Fitting an antibody to a charged face of a bacterial aldolase

A surface dotted with lysines and carboxylates poses an awkward chemical problem. Those groups are comfortable in water, and a binder that covers them must replace the partners it takes away. Such a surface, interspersed with nonpolar side chains, is the site here, on a putative 4-hydroxy-4-methyl-2-oxoglutarate aldolase from Pseudomonas fluorescens. The binder is an antibody Fv.

Target sequence: MNHYLTPDLCDAYPELVQVLEPMFSNFGGRDSFGGEIVTIKCFEDNSLVKEQAELKGNGKVLVVDGGGSLRCALLGDMIAEKAAKNGWEGLVIYGCIRDVDVIAQTDLGVQALASHPKKTEKRGLGDLNVPVTFAGVTFHPGQYIYADNNGVIISPSPLKMPE

Starting design: VH: QVQLVQSGAEVKKPGSSVKVSCKASGGTLSNVSFHWVRQAPGQGLEYLGYIRLVNRASNYNEKFKGRVTITADKSTSTAYMELSSLRSEDTAVYYCARDSDYFYGTQMDYWGQGTMVTVSS VL: DVVMTQSPLSLPVTLGQPASISCRSSQSLTGYPANTELYWFQQRPGQSPRRLIYKASNRDSGVPDRFSGSGSGTDFTLKISRVEAEDVGVYYCMQGLYVIDTFGQGTKLEIK

Modelled complex:
């Protein structure tokens, strides 16, 4: 069930909202999601994605700048299921994912560029909670992100659905 | 205004079970966690575990693994905590708490009134 | 488990004087205030706990400005600039970064 409607949020908060360039697809079992941003910057290494998914998400969204690599997947079914169990709302991945049939049944928001069957190496590389830039916007940890089938938006503060 | 109302006090014998309810009213968000925390007489706060209302995802403190079950009913905004195989040291006030309304990623903004559970022979 | 250690455990204070409570985590709770999962709660006698501070330094709505939180990493502090009679109670820190939350032992604040 959709909880957020990004068009309504754009209409209600035009001065707060920035809209990502439309390059992501919904892969998760939750097609509407939002929360406080935690950032990862990495390249073909999902060590930090795995590490963060194992922490308490508490309604946060993991924003992963994977450099836009289309050569391997940063997220698979096991990490996605762990993230859902640990209370993450979702992930927005500038990169690829795999196990999409399982992820589609996971109660987690997952937006990514595409699927790719090959996994990454885990070398413990990357940066946690740094500003990342992709899709025409810069993401700062502690800002808010909202996603649905219409697209993805960010805001410096939490937004309330108008009604 | 969010309010959390818990079920009433219970007196139980060792070896039995107790199930405490926590109903949220006044809020509109369903994507929050309910937490269970207990406090034995004269003691500090002890975390039992949580459940997310929307999908019932949960994790329990390993100290209570096998004895505690946390469940939820999304349609009534109610969380439940069941503790089995009760012992005298389980005598405590059991609190529920709920996260903030705004998806801040912040925990335990609202607290219930507490439910006294007394385990005695 | 992440151990949260409070100091002091008993804090007698004269009305109008400042009070300071320390909380140390056995593991880092991040290095960034926006993602620091450290909370402070007040429990007045006979009442449920009340959240005072979230994310280490953010005061909840309705909490007097005499309360402030600070710290990062493993070391955190709650300060009361001028203690009032209604501040009597037990104060707890809590970490929420790891899946299972953990509380400090509590600091009992009393008026001398």
């Amino acid at each position: 069930m959709n909880h957020y409607l990004t068009p309504d949020l754009c209409d209600a908060y035009p001065e707060l909202v920035q809209v990502l360039e439309p390059m992501f697809s919904n892969f998760g079992g939750r097609d509407s999601f939002g929360g406080e941003i935690v950032t990862i910057k990495c390249f073909e290494d999902n060590s930090l994605v795995k590490e963060q998914a194992e922490l308490k998400g508490n309604g946060k969204v993991l924003v992963v700048d994977g450099g836009g690599s289309l050569r391997c997947a940063l997220l698979g079914d096991m990490i996605a299921e762990k993230a859902a169990k640990n209370g993450w709302e979702g992930l927005v991945i500038y990169g690829c994912i795999r196990d999409v049939d399982v992820i589609a049944q996971t109660d987690l928001g997952v937006q990514a560029l595409a699927s790719h069957p090959k996994k990454t190496e885990k070398r413990g590389l990357g940066d946690l909670n740094v500003p990342v830039t992709f899709a025409g916007v810069t993401f700062h940890p502690g800002q808010y992100i909202y996603a649905d089938n219409n697209g993805v938006i960010i805001s410096p503060s939490p937004l309330k659905m108008p009604e | 205004q969010v309010q959390l109302v818990q079920s009433g006090a219970e007196v139980k014998k060792p070896g039995s079970s107790v199930k405490v309810s926590c109903k949220a009213s006044g809020g509109t968000l369903s994507n929050v966690s309910f937490h269970w925390v207990r406090q034995a007489p004269g003691q500090g706060l002890e975390y039992l575990g949580y459940i997310r209302l929307v999908n019932r995802a949960s994790n329990y403190n390993e100290k209570f693994k096998g004895r505690v079950t946390i469940t939820a009913d999304k349609s009534t905004s109610t969380a439940y905590m069941e503790l089995s195989s009760l012992r005298s040291e389980d005598t405590a006030v059991y609190y529920c708490a709920r996260d903030s309304d705004y998806f801040y990623g912040t925990q335990m903004d609202y607290w219930g009134q507490g439910t006294m559970v007394t385990v005695s022979s | 488990d992440v151990v949260m250690t409070q100091s002091p455990l008993s804090l007698p204070v004269t009305l109008g004087q400042p009070a300071s409570i320390s909380c140390r985590s056995s593991q880092s709770l991040t290095g960034y205030p926006a993602n620091t999962e450290l909370y402070w709660f007040q429990q007045r006698p006979g009442q449920s706990p009340r959240r005072l501070i979230y994310k280490a330094s953010n005061r909840d709505s309705g909490v007097p400005d005499r309360f402030s939180g600070s710290g990062s990493g493993t070391d955190f502090t709650l300060k009361i600039s001028r203690v009032e009679a209604e501040d009597v109670g037990v104060y707890y820190c809590m970490q929420g970064l790891y899946v299972i939350d953990t509380f400090g032992q509590g600091t009992k604040l009393e008026i001398k």

Every structure and every effect on binding here is computed, from a model's judgment of the interface, rather than measured. H: and L: mark the antibody's heavy and light chains, and unprefixed residues belong to the target. Numbering runs sequentially along each chain. Each variant is built from and compared with the reference, the best design so far.

Q: H:N31 grazes E89, and the backbone of H:G105 hydrogen-bonds to N58. The claim is that H:N31R with H:G105Q makes a better binder. Agree or disagree?

A: Disagree; it is predicted to bind worse. No reliable pose emerges to explain why, and neither change can be blamed alone.

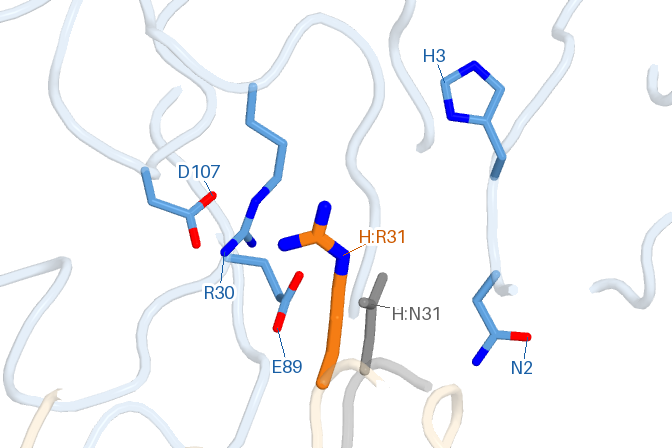
H:N31R near target R30, E89 and D107, with the old side chain gray, the new one orange and target residues blue. Only one of the repeated predictions is pictured each time, with dashes for its possible hydrogen bonds; the text counts only contacts that most of the models share.

Q: In CDR-H3, H:Q107 hydrogen-bonds to K56 and rests against N58. Does H:Q107G make the association less stable?

A: Yes, the modelled association is far less stable. The pose is uncertain, but glycine has no amide to offer K56 and may also loosen the loop.

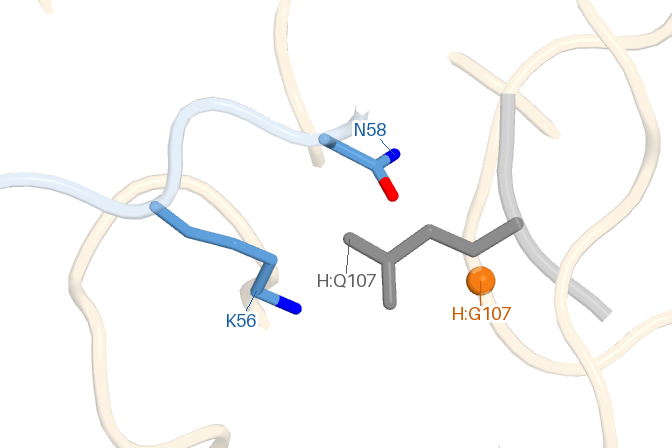
H:Q107G with target K56 and N58.

Q: H:N55, in CDR-H2, lies against D107. True or false: H:N55K would outperform the reference.

A: False, it is expected to fall far short. Lysine beside aspartate sounds attractive, but no dependable pose results. Perhaps the longer side chain does not fit.

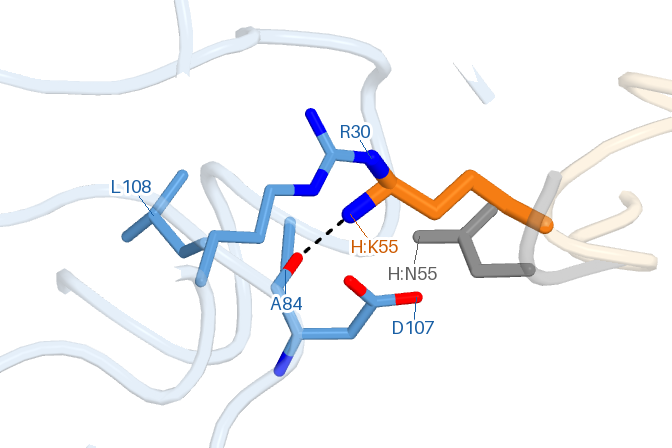
H:N55K with target R30, A84 and D107.

Q: In CDR-L3, L:L97 touches L55, L:V99 touches L55 and N86, and both hydrogen-bond to K56 through their backbones. Does L:L97K with L:V99L help, hurt or make no difference?

A: It hurts predicted binding badly, leaving the pose unresolved. A charge beside nonpolar L55 is a plausible cause, though the larger leucine could contribute.

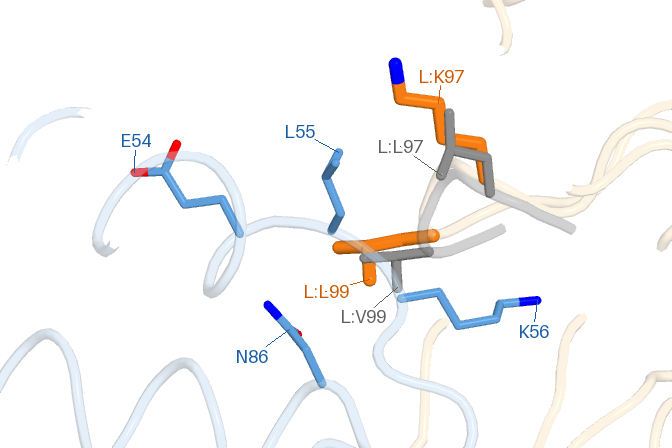
L:L97K and L:V99L with target L55, K56 and N86.

Q: H:Y50 lies against K56 and hydrogen-bonds to the K85 backbone. Can you tell me whether H:Y50T damages the interface?

A: Yes, binding is predicted to suffer greatly. There is no trustworthy structure, but threonine is probably too short to do either job from this CDR-H2 position.

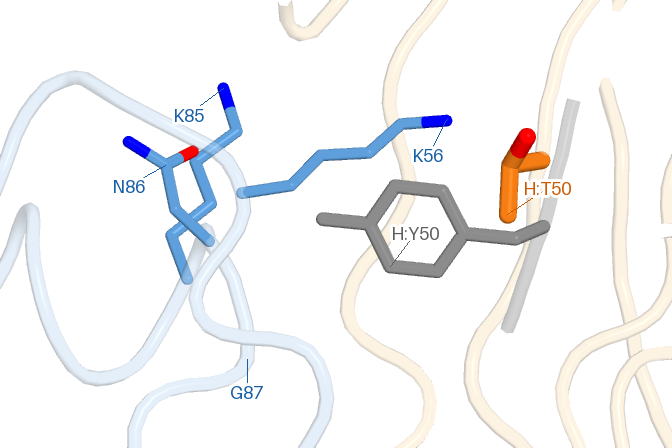
H:Y50T with target K56, K85 and N86.

Q: H:Y104 contacts Y144 and P158, while L:D101 forms a salt bridge with K56. The claim is that H:Y104F with L:D101A binds better. Agree or disagree?

A: Disagree; computed binding is far worse, with no settled pose. Depriving K56 of its counter-charge seems costlier than removing a hydroxyl, but the changes are not tested separately.

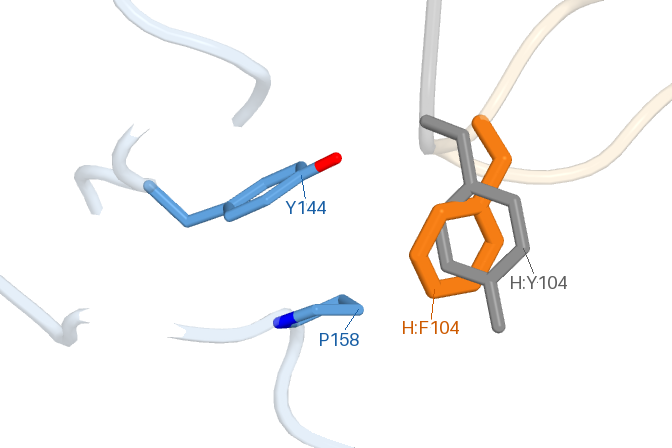
H:Y104F with target Y144 and P158.

Q: H:Y50 meets K56 and K85, and L:Y98 leans on L55. Does H:Y50D with L:Y98L destabilize the association?

A: Yes, it is predicted to be less stable. The aspartate forms a salt bridge with K56, but the leucine only brushes L55 and K56, and H:N59 loses its hydrogen bonds to K85 and N86. The new charge pair apparently cannot repay what leaves with the tyrosines.

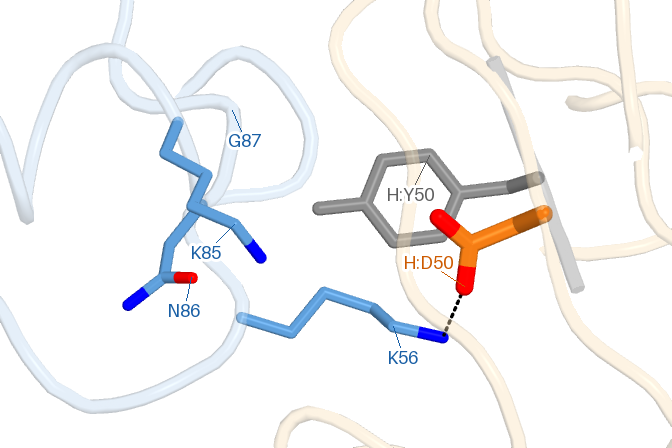
H:Y50D with target K56, K85 and N86.

Q: L:E37, in CDR-L1, forms a salt bridge with K60. True or false: L:E37S would beat the reference.

A: False, it is predicted to do far worse. The pose is unreliable, but short, neutral serine cannot keep the salt bridge, which probably explains the drop.

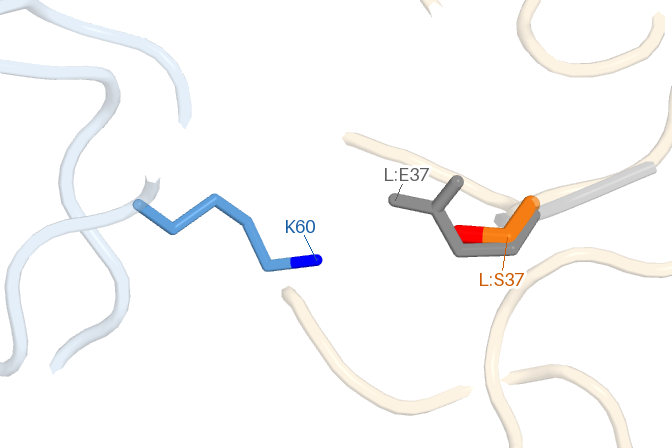
L:E37S with target K60, the variant laid onto the earlier design's pose.

Q: H:V54, in CDR-H2, makes only glancing contact with R30. How would you rate H:V54S: helpful, harmful or neutral?

A: Helpful, by prediction, and this variant becomes the reference. Serine hydrogen-bonds to R30 and E89, while neighbouring H:N55 gains a hydrogen bond to the A84 backbone. A small hydroxyl that both donates and accepts likely suits these opposite charges better than valine's methyl groups.

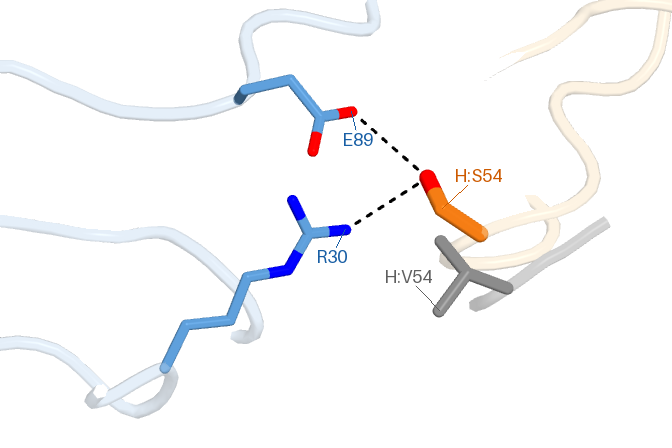
H:V54S with target R30 and E89.

Q: H:Y102 now touches K160, and L:Y32 sits against N129 and P141. Does H:Y102F with L:Y32L damage the interface?

A: Yes, modelled binding suffers. Phenylalanine contacts G35 and G59 instead, and leucine meets V38, L128 and N129, its backbone hydrogen-bonding to K60. However, H:S54 loses its bond to R30, and H:Y47 its bond to K56. The rearrangement seems to cost more than it gains.

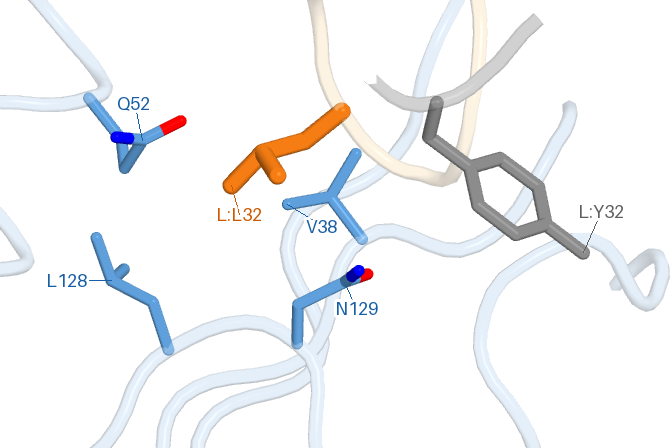
L:Y32L with target V38, L128 and N129, the old binder laid onto the new pose.

Q: H:R52 forms a salt bridge with E89 and lies against G87, hydrogen-bonding to its backbone. L:G31 has no consistent contact. The claim is that H:R52Y with L:G31L binds better. Agree or disagree?

A: Agree, predicted binding is far better, and both changes enter the reference. Tyrosine stays against G87 and hydrogen-bonds to E89. Leucine nestles against V38 and K60, with a backbone hydrogen bond to N129, while L:Y32 and L:N35 gain hydrogen bonds to E36. A better-seated CDR-L1 may be responsible, as may removing a positive charge near R30; the credit cannot be divided.

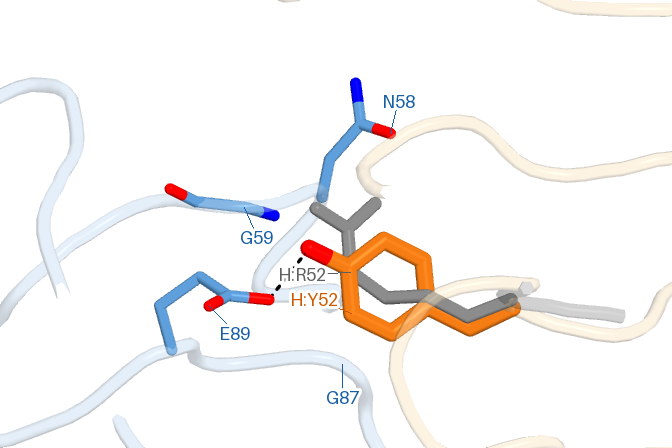
H:R52Y with target G59, G87 and E89.

Q: H:G105 still hydrogen-bonds to N58 through its backbone, and L:V99 fits against L55 and N86. Does H:G105H with L:V99Y make the complex less stable?

A: Yes, far less stable in the prediction. Histidine rests on N58, but tyrosine merely skims E54, K56 and N86, and L:L31 loses V38. The tyrosine ring may be too bulky for valine's spot, though histidine could share the blame.

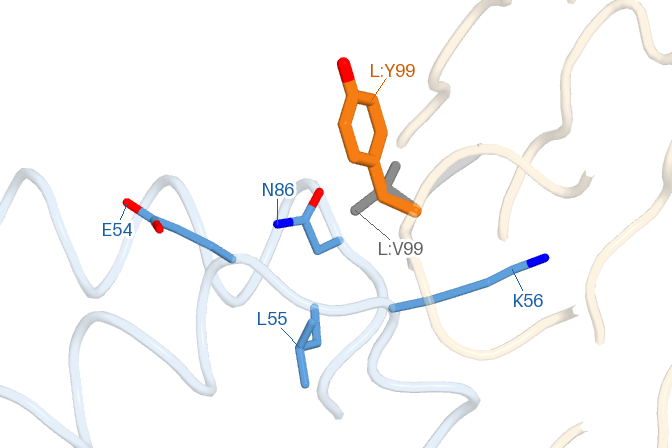
L:V99Y with target E54, L55, K56 and N86.

Q: Take H:G105 alone, with that same bond to N58. True or false: H:G105V would outperform the reference.

A: True, it is predicted to bind better and becomes the reference. Valine loses the hydrogen bond and hardly meets N58, but H:F103 gains contact with P158 and a backbone hydrogen bond to Y144. The benefit looks indirect: replacing flexible glycine may favor a more useful CDR-H3 shape.

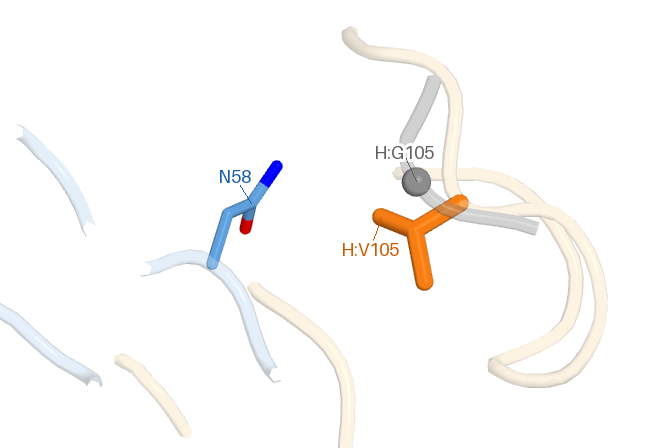
H:G105V with target N58.

Q: H:Q107 continues to hydrogen-bond to K56. Is H:Q107P helpful, harmful or neutral?

A: Very harmful to computed binding. Proline makes no lasting contact, H:Y52 loses a hydrogen bond to G59, and L:L31 slips off V38, although H:S30 picks up M1 and N2. Since glycine also fares badly here, the missing amide is the simplest explanation, though both could disturb the backbone.

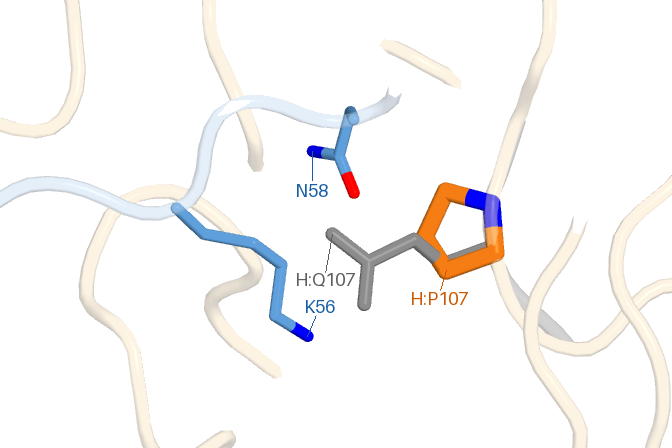
H:Q107P with target K56 and N58.

Q: H:Y52 touches G87 and hydrogen-bonds to E89 and the G59 backbone, while H:S54 bonds to R30 and E89. Can you say whether H:Y52L with H:S54N harms the interface?

A: Yes, binding is expected to weaken. Leucine keeps only G87, and asparagine just grazes M1. New hydrogen bonds from H:Y50 and H:N55 apparently do not make up for the network lost around E89.

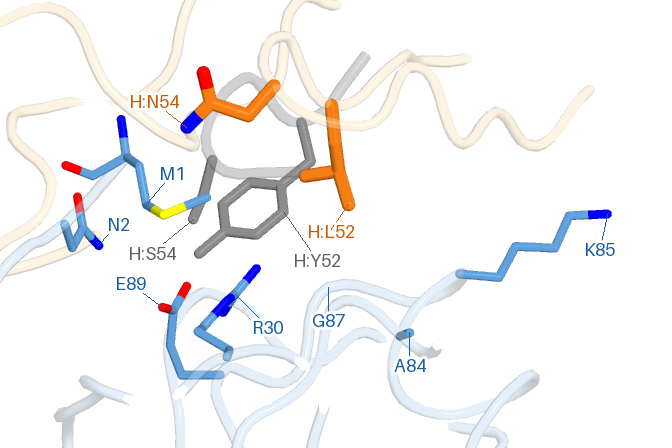
H:Y52L and H:S54N with target M1, R30, G87 and E89.

Q: H:N31 now rests on N2, and H:V105 brushes N58. The claim is that H:N31R with H:V105Y binds better. Agree or disagree?

A: Disagree; predicted binding is about equal, so the reference stays. Arginine forms a salt bridge with E89 and hydrogen-bonds to the G59 backbone, and tyrosine lies against N58. H:F103 loses its bond to Y144, however, so gains and losses may cancel.

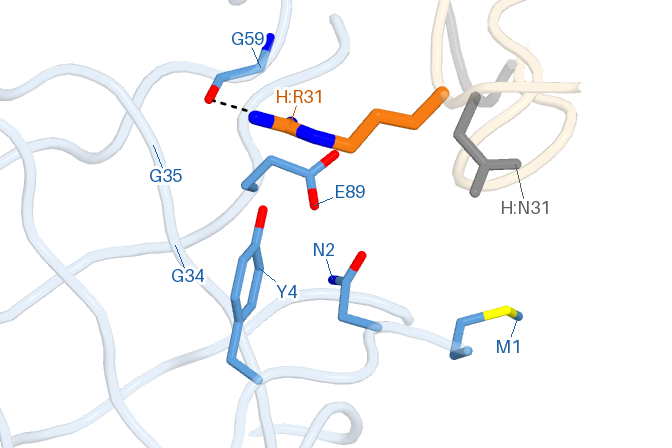
H:N31R with target N2, G59 and E89.

Q: H:A57, in CDR-H2, sits against K85. Does H:A57K make the association less stable?

A: Yes, modelled stability falls. Lysine still touches K85, but H:N55 loses D107 and L:L31 loses V38. Extra bulk and like charge beside K85 may nudge the antibody out of place.

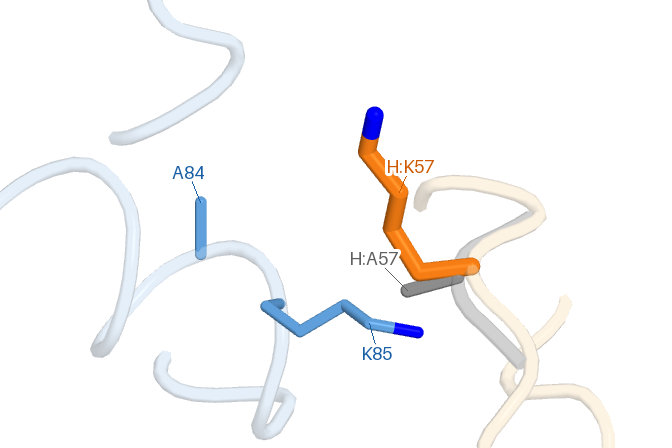
H:A57K with target A84 and K85.

The best design overall carries H:R52Y, H:V54S, H:G105V and L:G31L. It has a confidently modelled interface and is predicted to bind far better than the start.

Final design: VH: QVQLVQSGAEVKKPGSSVKVSCKASGGTLSNVSFHWVRQAPGQGLEYLGYIYLSNRASNYNEKFKGRVTITADKSTSTAYMELSSLRSEDTAVYYCARDSDYFYVTQMDYWGQGTMVTVSS VL: DVVMTQSPLSLPVTLGQPASISCRSSQSLTLYPANTELYWFQQRPGQSPRRLIYKASNRDSGVPDRFSGSGSGTDFTLKISRVEAEDVGVYYCMQGLYVIDTFGQGTKLEIK

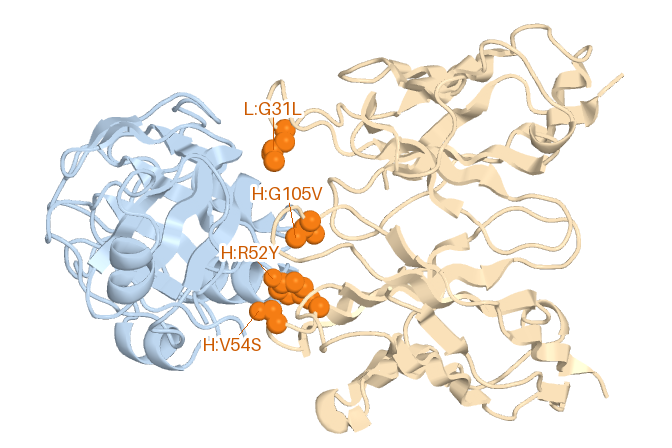
The whole final complex, with the target pale blue, the binder pale orange and side chains that differ from the start as orange spheres.

The predictions favor a binder that surrounds K56 with an aromatic ring at H:50, an amide at H:107 and a carboxylate at L:101, while L:L97, L:Y98 and compact L:V99 cover neighbouring L55. Around R30 and E89, they favor neutral hydroxyl groups: tyrosine at H:52 and serine at H:54. CDR-L1 does best with leucine at L:31 against V38 and tyrosine at L:32 reaching E36, and CDR-H3 prefers valine to glycine at H:105. Glutamate at L:37 is worth keeping, although its salt bridge is absent from the final model.

They disfavor lysine at H:55 or H:57 and removing the partners of K56. Less certainly, because the changes come in pairs, they also disfavor charge at L:97 and extra bulk at L:99. Even on this charged surface, a new salt bridge is no guarantee of better predicted binding, so check what each change costs elsewhere.